Target, the probable glycine cleavage system H protein 1 of Sulfolobus acidocaldarius: MSVVIDGKYLILKDRHYTETDEWILINGNIATVGITDYAQKKLKDIVGIELPQVGREVTIGEQVAVVESVKAAADIFSPLSGSVLEVNKELQSSPETINKDPYGRGWIFKLKIKDEKEVSKLLNFEQYIISIKQREGI

Starting binder, an 81-residue minibinder: HPLTPEEAALVALREFERAHPEVYERFAAQDPGWRERLAAGGEEGPKYAWALFYRILNRMERQGVLPEVAAEYRRRLEAHQ

Folding the sequences together gives this model.
């Protein structure tokens, strides 16, 4: 199930979010992370990505990846502490997959969660909608 | 007929290489195999040039290397879209 804001921005109800426009889908102790439909629309065409190394230990809020677009490079911050379990290598040759399917095939990395208590700091979809509306003045 | 955005990007990238060869080499070389990919035939060379040049411009702006030149080329590329 989903919500569309301002007729433009798709938000899914099944995952968590950050104020910096990452989405997080949790299954057990594994978090799948990407950027939202809102973020990819603000960035326009995505032309590259810098992926983290598998096995890297990260802390909540640490810069983990960089998405490059025709407008700018944007840092992607880890939403949780953990270790990088997997990266989406398809994005190295086809970074536009993030534009085409940001919530599905456009996933960026998977994290083995270190501290499950940090999940309570993430936004649910209702809180993320409020964050977007405030930024858009709606 | 008019150039595609990808062809226009390749033309602009070649101009940039001639005007700023050391900056071009520095930032293009961060992409492994970039020379071979630019030389690809058909539509593949210009498609790669388009992506590569935006990456070069982004890298220039992030590091404060000729940021006004990068902004000018970004405007030129956007005008062809």
């Amino acid at each position: 199930m989903s919500v569309v804001i301002d007729g433009k921005y798709l938000i899914l109800k099944d995952r968590h979010y950050t104020e910096t426009d990452e989405w997080i889908l949790i299954n057990g102790n594994i978090a799948t992370v990407g950027i939202t439909d809102y973020a990819q629309k603000k960035l326009k065409d995505i032309v590259g990505i810098e992926l983290p190394q598998v096995g890297r230990e990260v802390t909540i809020g640490e810069q983990v990846a960089v998405v490059e677009s025709v407008k700018a490079a944007a840092d992607i911050f880890s939403p949780l502490s953990g270790s990088v379990l997997e990266v989406n290598k398809e994005l190295q040759s086809s970074p536009e997959t993030i534009n085409k399917d940001p919530y599905g095939r456009g996933w960026i990395f998977k994290l083995k969660i270190k501290d499950e208590k940090e999940v309570s700091k993430l936004l649910n979809f209702e809180q993320y909608i409020i964050s977007i509306k405030q930024r858009e003045g709606i | 007929h008019p150039l595609t955005p990808e062809e226009a990007a390749l033309v602009a990238l070649r101009e940039f290489e001639r005007a700023h060869p050391e900056v071009y080499e520095r930032f293009a070389a961060q992409d492994p195999g970039w020379r071979e990919r630019l030389a690809a035939g058909g539509e593949e060379g210009p498609k790669y040039a388009w992506a590569l040049f935006y990456r070069i411009l982004n890298r220039m702006e992030r590091q404060g290397v000729l940021p006004e030149v990068a902004a000018e080329y970004r405007r030129r590329l956007e005008a062809h879209q």

The site combined the target's hydrophobic Val47 and Val70, acidic Asp45, Glu50 and Glu68, and a stretch from Gln92 to Glu96. The binder approached mainly through helix 4, with Trp50 and Tyr54 against the valines. All structures and binding effects here were computed, not measured.

## Candidate 1: D31M/Y48F/W50Y

Binder Trp50 lay against target Asp45, Val47 and Val70, while binder Asp31 and Tyr48 had no steady contact. With these changes, the binder was predicted to bind more tightly, and it became the parent sequence. Tyr50 kept both valines and hydrogen-bonded to target Asp45, plausibly through its hydroxyl, though the three changes shared the credit.

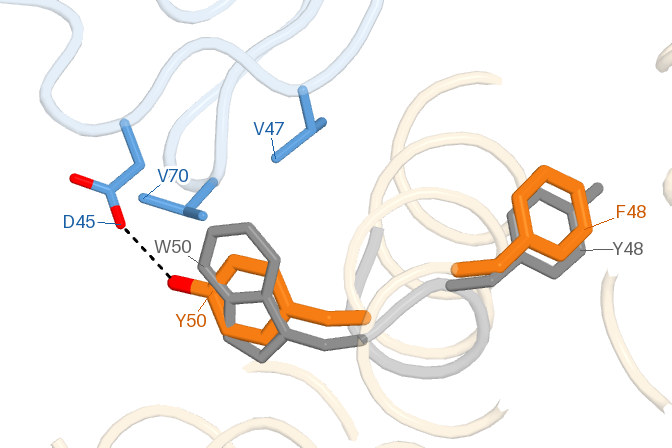
W50Y and Y48F near target Asp45, Val47 and Val70, with old side chains gray, new ones orange and target residues blue. The close-ups each come from a single predicted structure, whose polar contacts are dashed; a bond that most other predictions lack is treated as absent in the text.

## Candidate 2: Y50N/Y54P/R55Y

Binder Tyr50 and Tyr54 covered the target's valines, and binder Arg55 paired with target Glu68. What this variant did to predicted binding was reduce it sharply. No reliable pose emerged, perhaps because two rings were lost and proline disrupts helices.

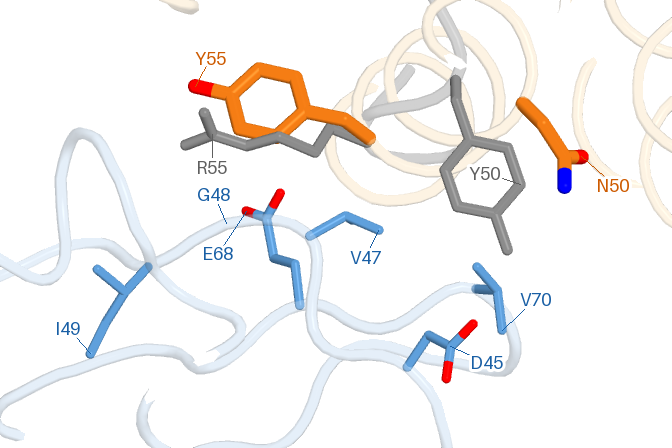
R55Y and Y50N near target Asp45, Val47, Glu68 and Val70.

## Candidate 3: A51W/Y54I/R62Y

Binder Ala51 touched target Val47, Tyr54 touched target Val70, and Arg62 formed a salt bridge with target Asp75. Under these changes, predicted affinity fell steeply. The binder could not be placed with confidence; tryptophan may have crowded the alanine's space.

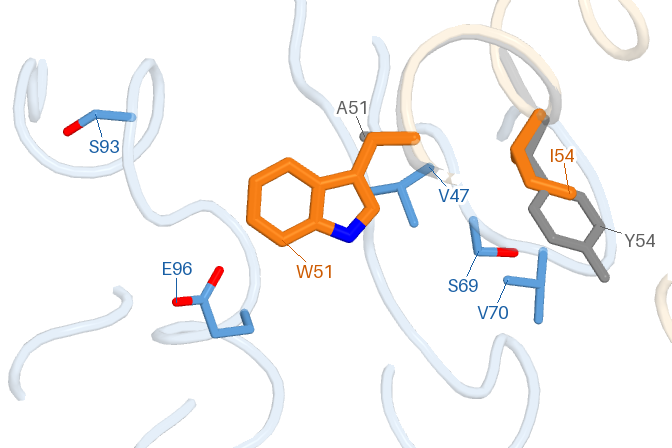
A51W and Y54I, overlaid on the parent's pose, near target Val47 and Val70.

## Candidate 4: Q30I/Y50R/N58F

Binder Tyr50 hydrogen-bonded to target Asp45 and Asn58 to the backbone of target Ser69; binder Gln30 had no lasting partner. With this trio, the binder was expected to bind far less tightly. Its position became uncertain, and arginine possibly covered the valines poorly.

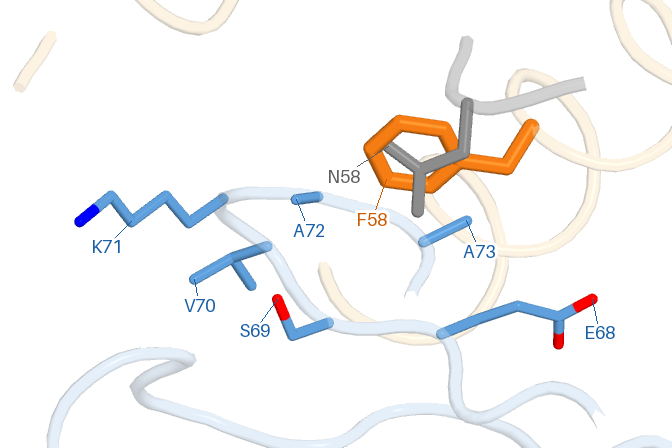
N58F near target Glu68, Ser69 and Ala72.

## Candidate 5: A51M/R55F/Q63R

Binder Ala51 touched target Val47, Arg55 met target Val47, Gly48 and Glu68, and Gln63 had no regular partner. This variant improved predicted binding and became the parent sequence. In a shifted pose, binder Met51 spanned target Val47 and Pro95, Phe55 rested on target Gly48, and Arg63 paired with target Glu50. Binder Met31 and Pro32 also reached target Ser93. Glycine leaves room for a flat ring, and this wider coverage probably outweighed the contacts lost.

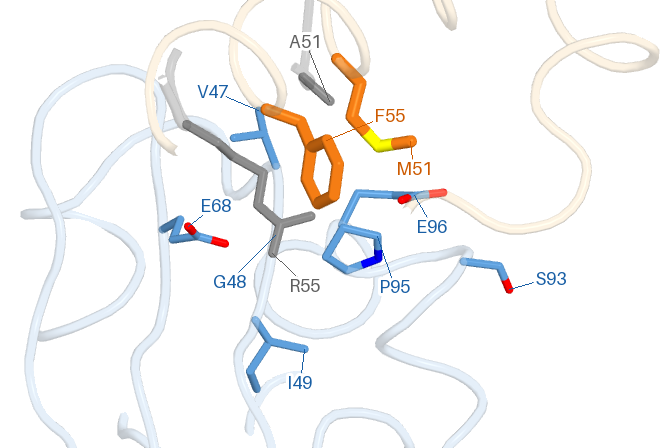
R55F and A51M near target Val47, Gly48 and Pro95.

## Candidate 6: Y50W/Y54W/R63Y

The binder's two tyrosines covered the target's valines, and its Arg63 paired with target Glu50. Under these changes, computed affinity moved downward. Binder Trp54 kept both valines, but Trp50 left target Val70 while still bonding to target Asp45. Binder Tyr63 offered target Glu50 only a neutral hydrogen bond, so lost packing or charge may have been responsible.

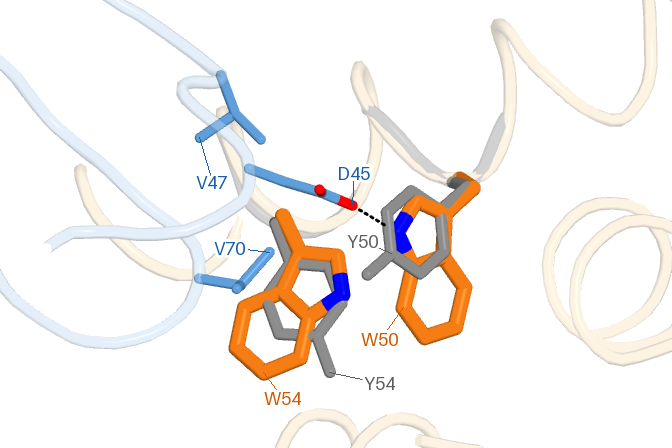
Y50W and Y54W near target Asp45, Val47 and Val70.

## Candidate 7: Y24F

Binder Tyr24, in helix 2, made no steady target contact. With Y24F, the binder was predicted to bind about as tightly, and the parent sequence stayed. Phe24 also lay off the interface, where a hydroxyl presumably mattered little.

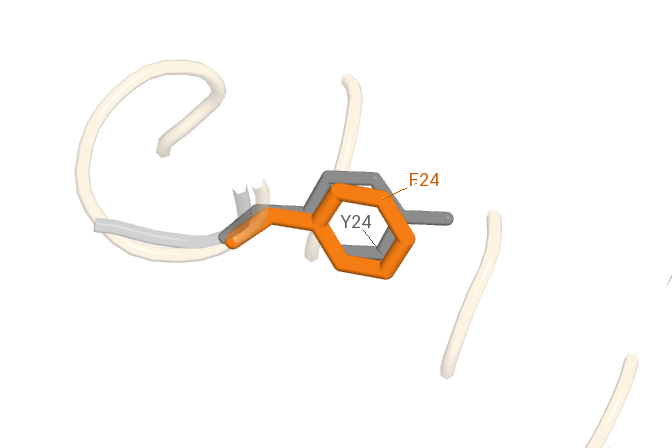
Y24F, with no target residue close enough to draw.

## Candidate 8: R37Y/Y50I/R59Q

Binder Arg37 bonded to the backbone of target Ser93, Tyr50 to target Asp45, and Arg59 to target Glu68 and the Ile49 backbone. The variant's predicted effect on binding was a large reduction. No dependable pose remained, possibly because isoleucine lacks a side-chain hydrogen-bond donor and glutamine lacks charge.

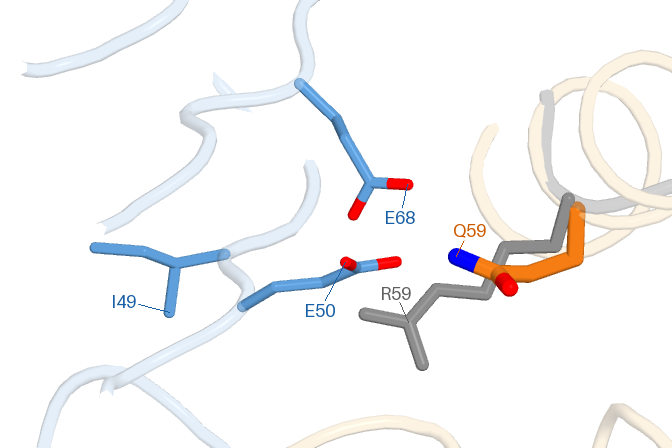
R59Q, overlaid on the parent's pose, near target Ile49, Glu50 and Glu68.

## Candidate 9: P32E/Y50H/E78R

Binder Pro32 rested on target Gln92 and Ser93, Tyr50 held target Asp45 and Val70, and Glu78 grazed that valine. Under these changes, modelled affinity dropped greatly. None of the new residues made steady contact, and binder Met31 left target Ser93, suggesting that both loop and helix had loosened.

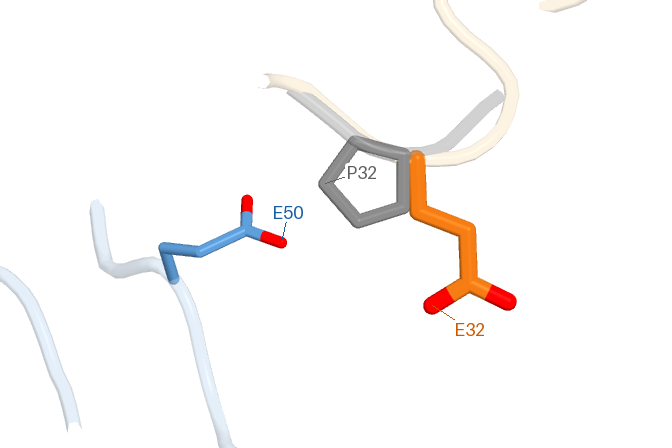
P32E near target Glu50, with the parent overlaid on the candidate's pose.

## Candidate 10: P32L/R74L/E78Q

Binder Pro32 met target Gln92 and Ser93, Arg74 bonded to the backbone of target Val70, and Glu78 brushed that residue. With these changes, predicted binding was much weaker. The pose was unresolved; leucine offers neither proline's rigidity nor arginine's hydrogen bonds, and either may have mattered.

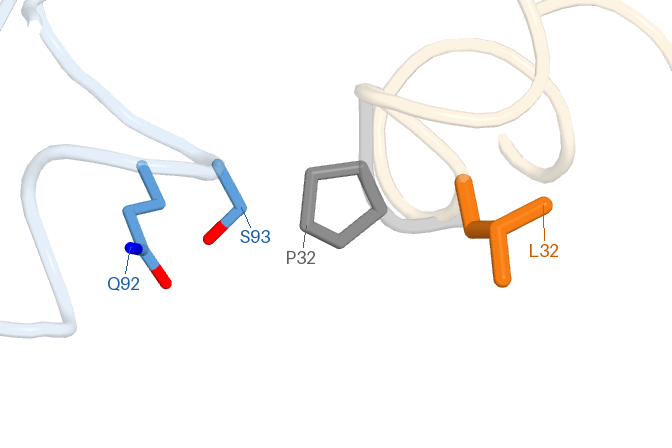
P32L, overlaid on the parent's pose, near target Gln92 and Ser93.

## Candidate 11: Y54I/R74F/E78L

Binder Tyr54, Arg74 and, faintly, Glu78 all met target Val70. This variant cut predicted binding severely, leaving no trustworthy pose. Greater hydrophobicity apparently could not replace a broad ring and a hydrogen bond to the backbone.

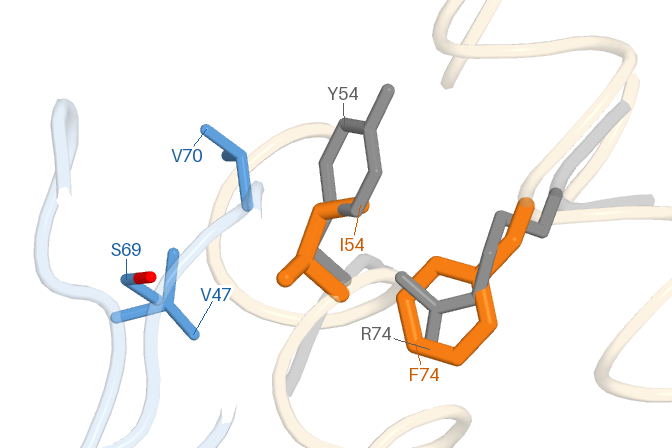
Y54I and R74F near target Val47, Ser69 and Val70.

## Candidate 12: R37Q/M51N/R62H

Binder Arg37 bonded to target Ser93, Met51 spanned target Val47 and Pro95, and Arg62 paired with target Glu50 and Glu68. Under these changes, expected affinity plunged. No clear arrangement emerged; asparagine probably suited the nonpolar patch poorly, and histidine is short and mostly neutral.

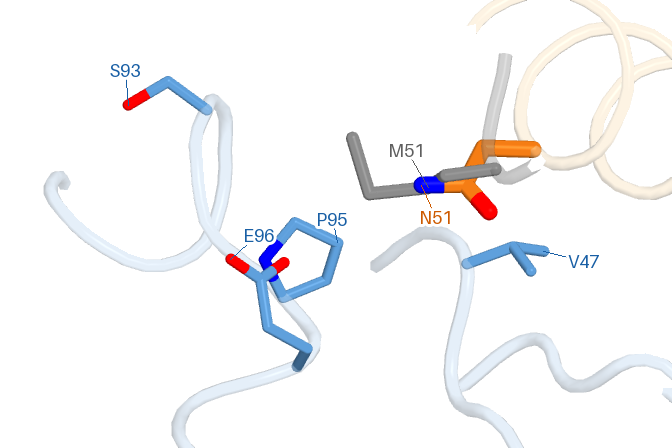
M51N near target Val47, Ser93 and Pro95.

## Candidate 13: M31I/R37I/M51L

Binder Met31 and Arg37 met target Ser93, while Met51 lay on target Val47 and Pro95. With these changes, the binder was predicted to bind far less tightly. Its placement was doubtful, perhaps because branched side chains lacked methionine's reach or because Arg37's hydrogen bond was gone.

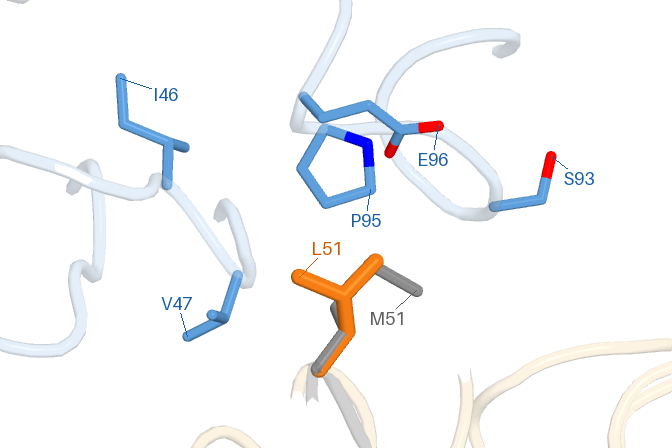
M51L, overlaid on the parent's pose, near target Val47 and Pro95.

## Candidate 14: N58A

Binder Asn58 hydrogen-bonded to the backbone of target Ser69. What N58A did to predicted binding was improve it, making this the parent sequence. Binder Ala58 nestled against target Glu68, and binder Arg59 regained a salt bridge with target Glu50. A small, helix-favoring residue may have allowed a closer fit, worth more than the hydrogen bond.

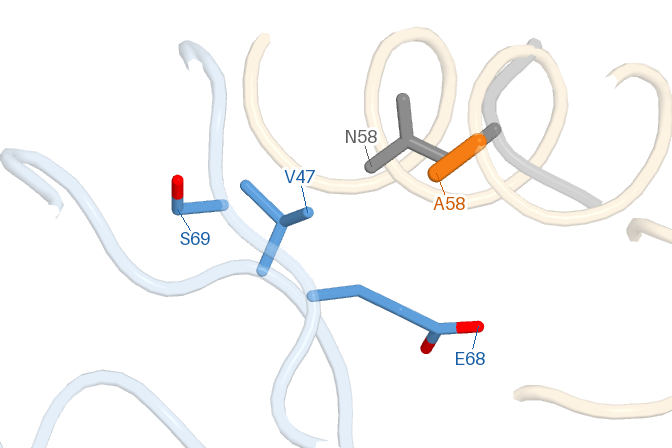
N58A near target Val47, Glu68 and Ser69.

## Candidate 15: F55W

Binder Phe55 lay over target Val47 and Gly48. Under F55W, computed affinity moved far downward. No credible pose survived this single change, suggesting that the larger ring did not fit.

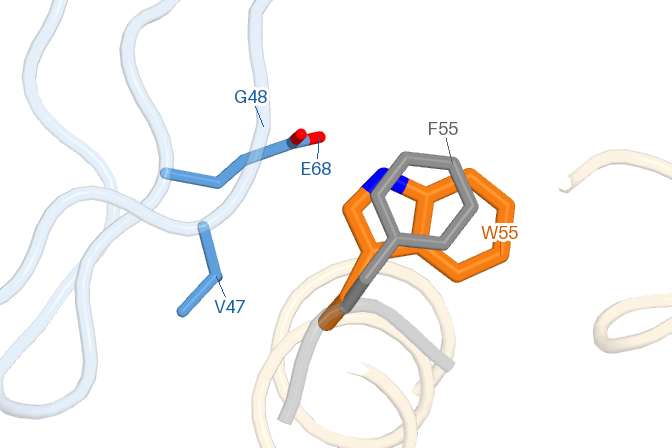
F55W near target Val47, Gly48 and Glu68.

## Candidate 16: P32E/R37T/E78D

Binder Pro32 and Arg37 engaged the target around Ser93, and binder Glu78 skimmed target Val70. With these changes, predicted binding weakened greatly. Binder Glu32 only grazed target Gln92 and Ser93, Thr37 and Asp78 had no steady partners, and Met31 lost its contact. This edge of the interface seemed to have peeled away.

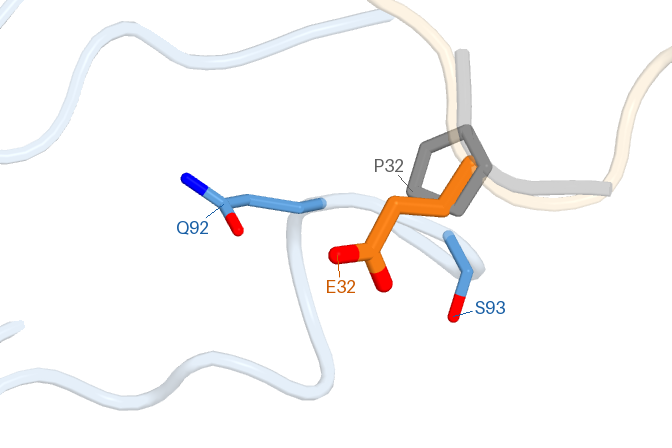
P32E near target Gln92 and Ser93.

## Candidate 17: M31Q/A58Y/R63A

Binder Met31 touched target Ser93, Ala58 touched target Glu68, and Arg63 paired with target Glu50. The variant lowered predicted binding substantially. Binder Gln31 and Tyr58 gained backbone hydrogen bonds to target Gln92 and Ala73, respectively. However, target Glu50 lost its bridges to binder positions 59 and 63, and binder Arg74 released target Val70, which probably cost more.

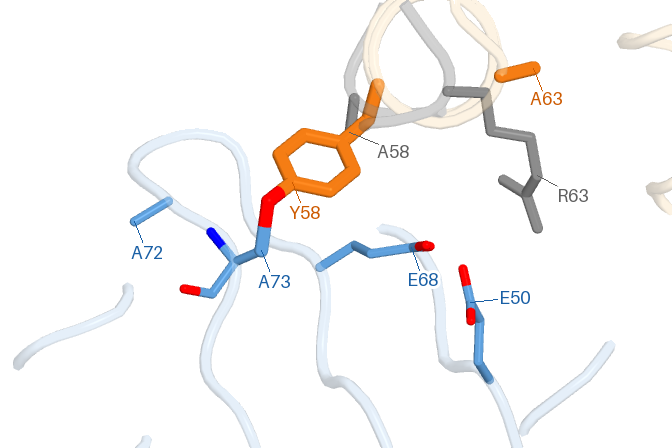
A58Y and R63A near target Glu50, Glu68 and Ala73.

## Candidate 18: R37E/Y50F/R59Y

Binder Arg37 bonded to target Ser93, Tyr50 to target Asp45, and Arg59 to target Glu50 and Glu68. Under these changes, modelled affinity fell sharply, without a convincing pose. Losing the hydroxyl and positive charge plausibly hurt against this acidic surface.

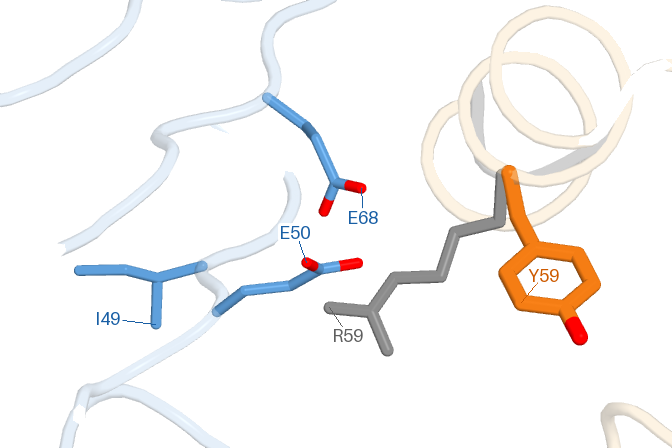
R59Y, overlaid on the parent's pose, near target Ile49, Glu50 and Glu68.

## Candidate 19: Y50W/F55N/R59Y

Binder Tyr50 held target Asp45 and Val70, Phe55 covered target Val47 and Gly48, and Arg59 bridged target Glu50 and Glu68. With these changes, the binder was expected to bind much less tightly. No firm pose was found, perhaps because central packing and charge pairing were disturbed together.

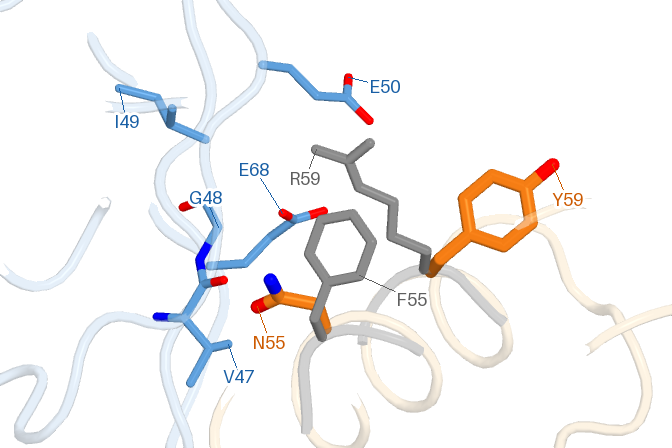
R59Y and F55N, overlaid on the parent's pose, near target Val47, Gly48, Glu50 and Glu68.

## What the predictions favored

The best design was candidate 14: HPLTPEEAALVALREFERAHPEVYERFAAQMPGWRERLAAGGEEGPKFAYMLFYFILARMERRGVLPEVAAEYRRRLEAHQ

It carried D31M/Y48F/W50Y/A51M/R55F/N58A/Q63R, had a confidently modelled interface, and was predicted to bind far better than the starting binder.

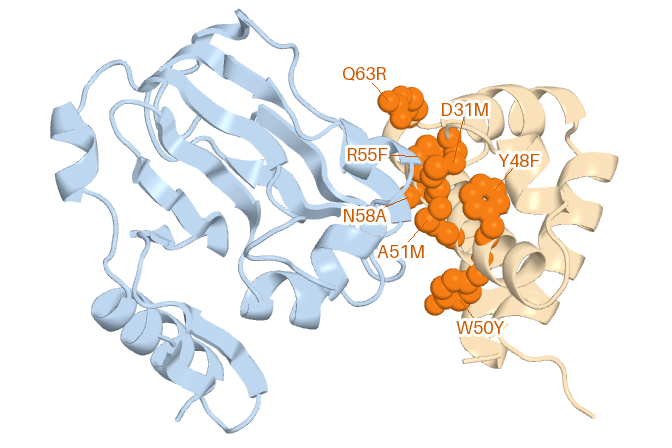
The final complex, with the target pale blue, the binder pale orange and changed side chains as orange spheres.

The predictions favored a hydrophobic center on helix 4: binder Tyr50 bonding to target Asp45, Tyr54 across the target's valines, Met51 reaching target Pro95, and Phe55 over target Gly48. Beside it, they favored a small Ala58 and arginines at binder positions 59, 62 and 63 facing the target's Glu50 and Glu68. At the edges, binder Met31, Pro32 and Arg37 held the target near Ser93, and Arg74 bonded to the target's Val70 backbone.

The clearest thing to avoid was tryptophan at binder position 55. Candidates that removed the interface arginines, replaced Tyr50 or Pro32, or put polar residues in the hydrophobic center were also disfavored, although those changes came in groups, so their separate costs remained uncertain.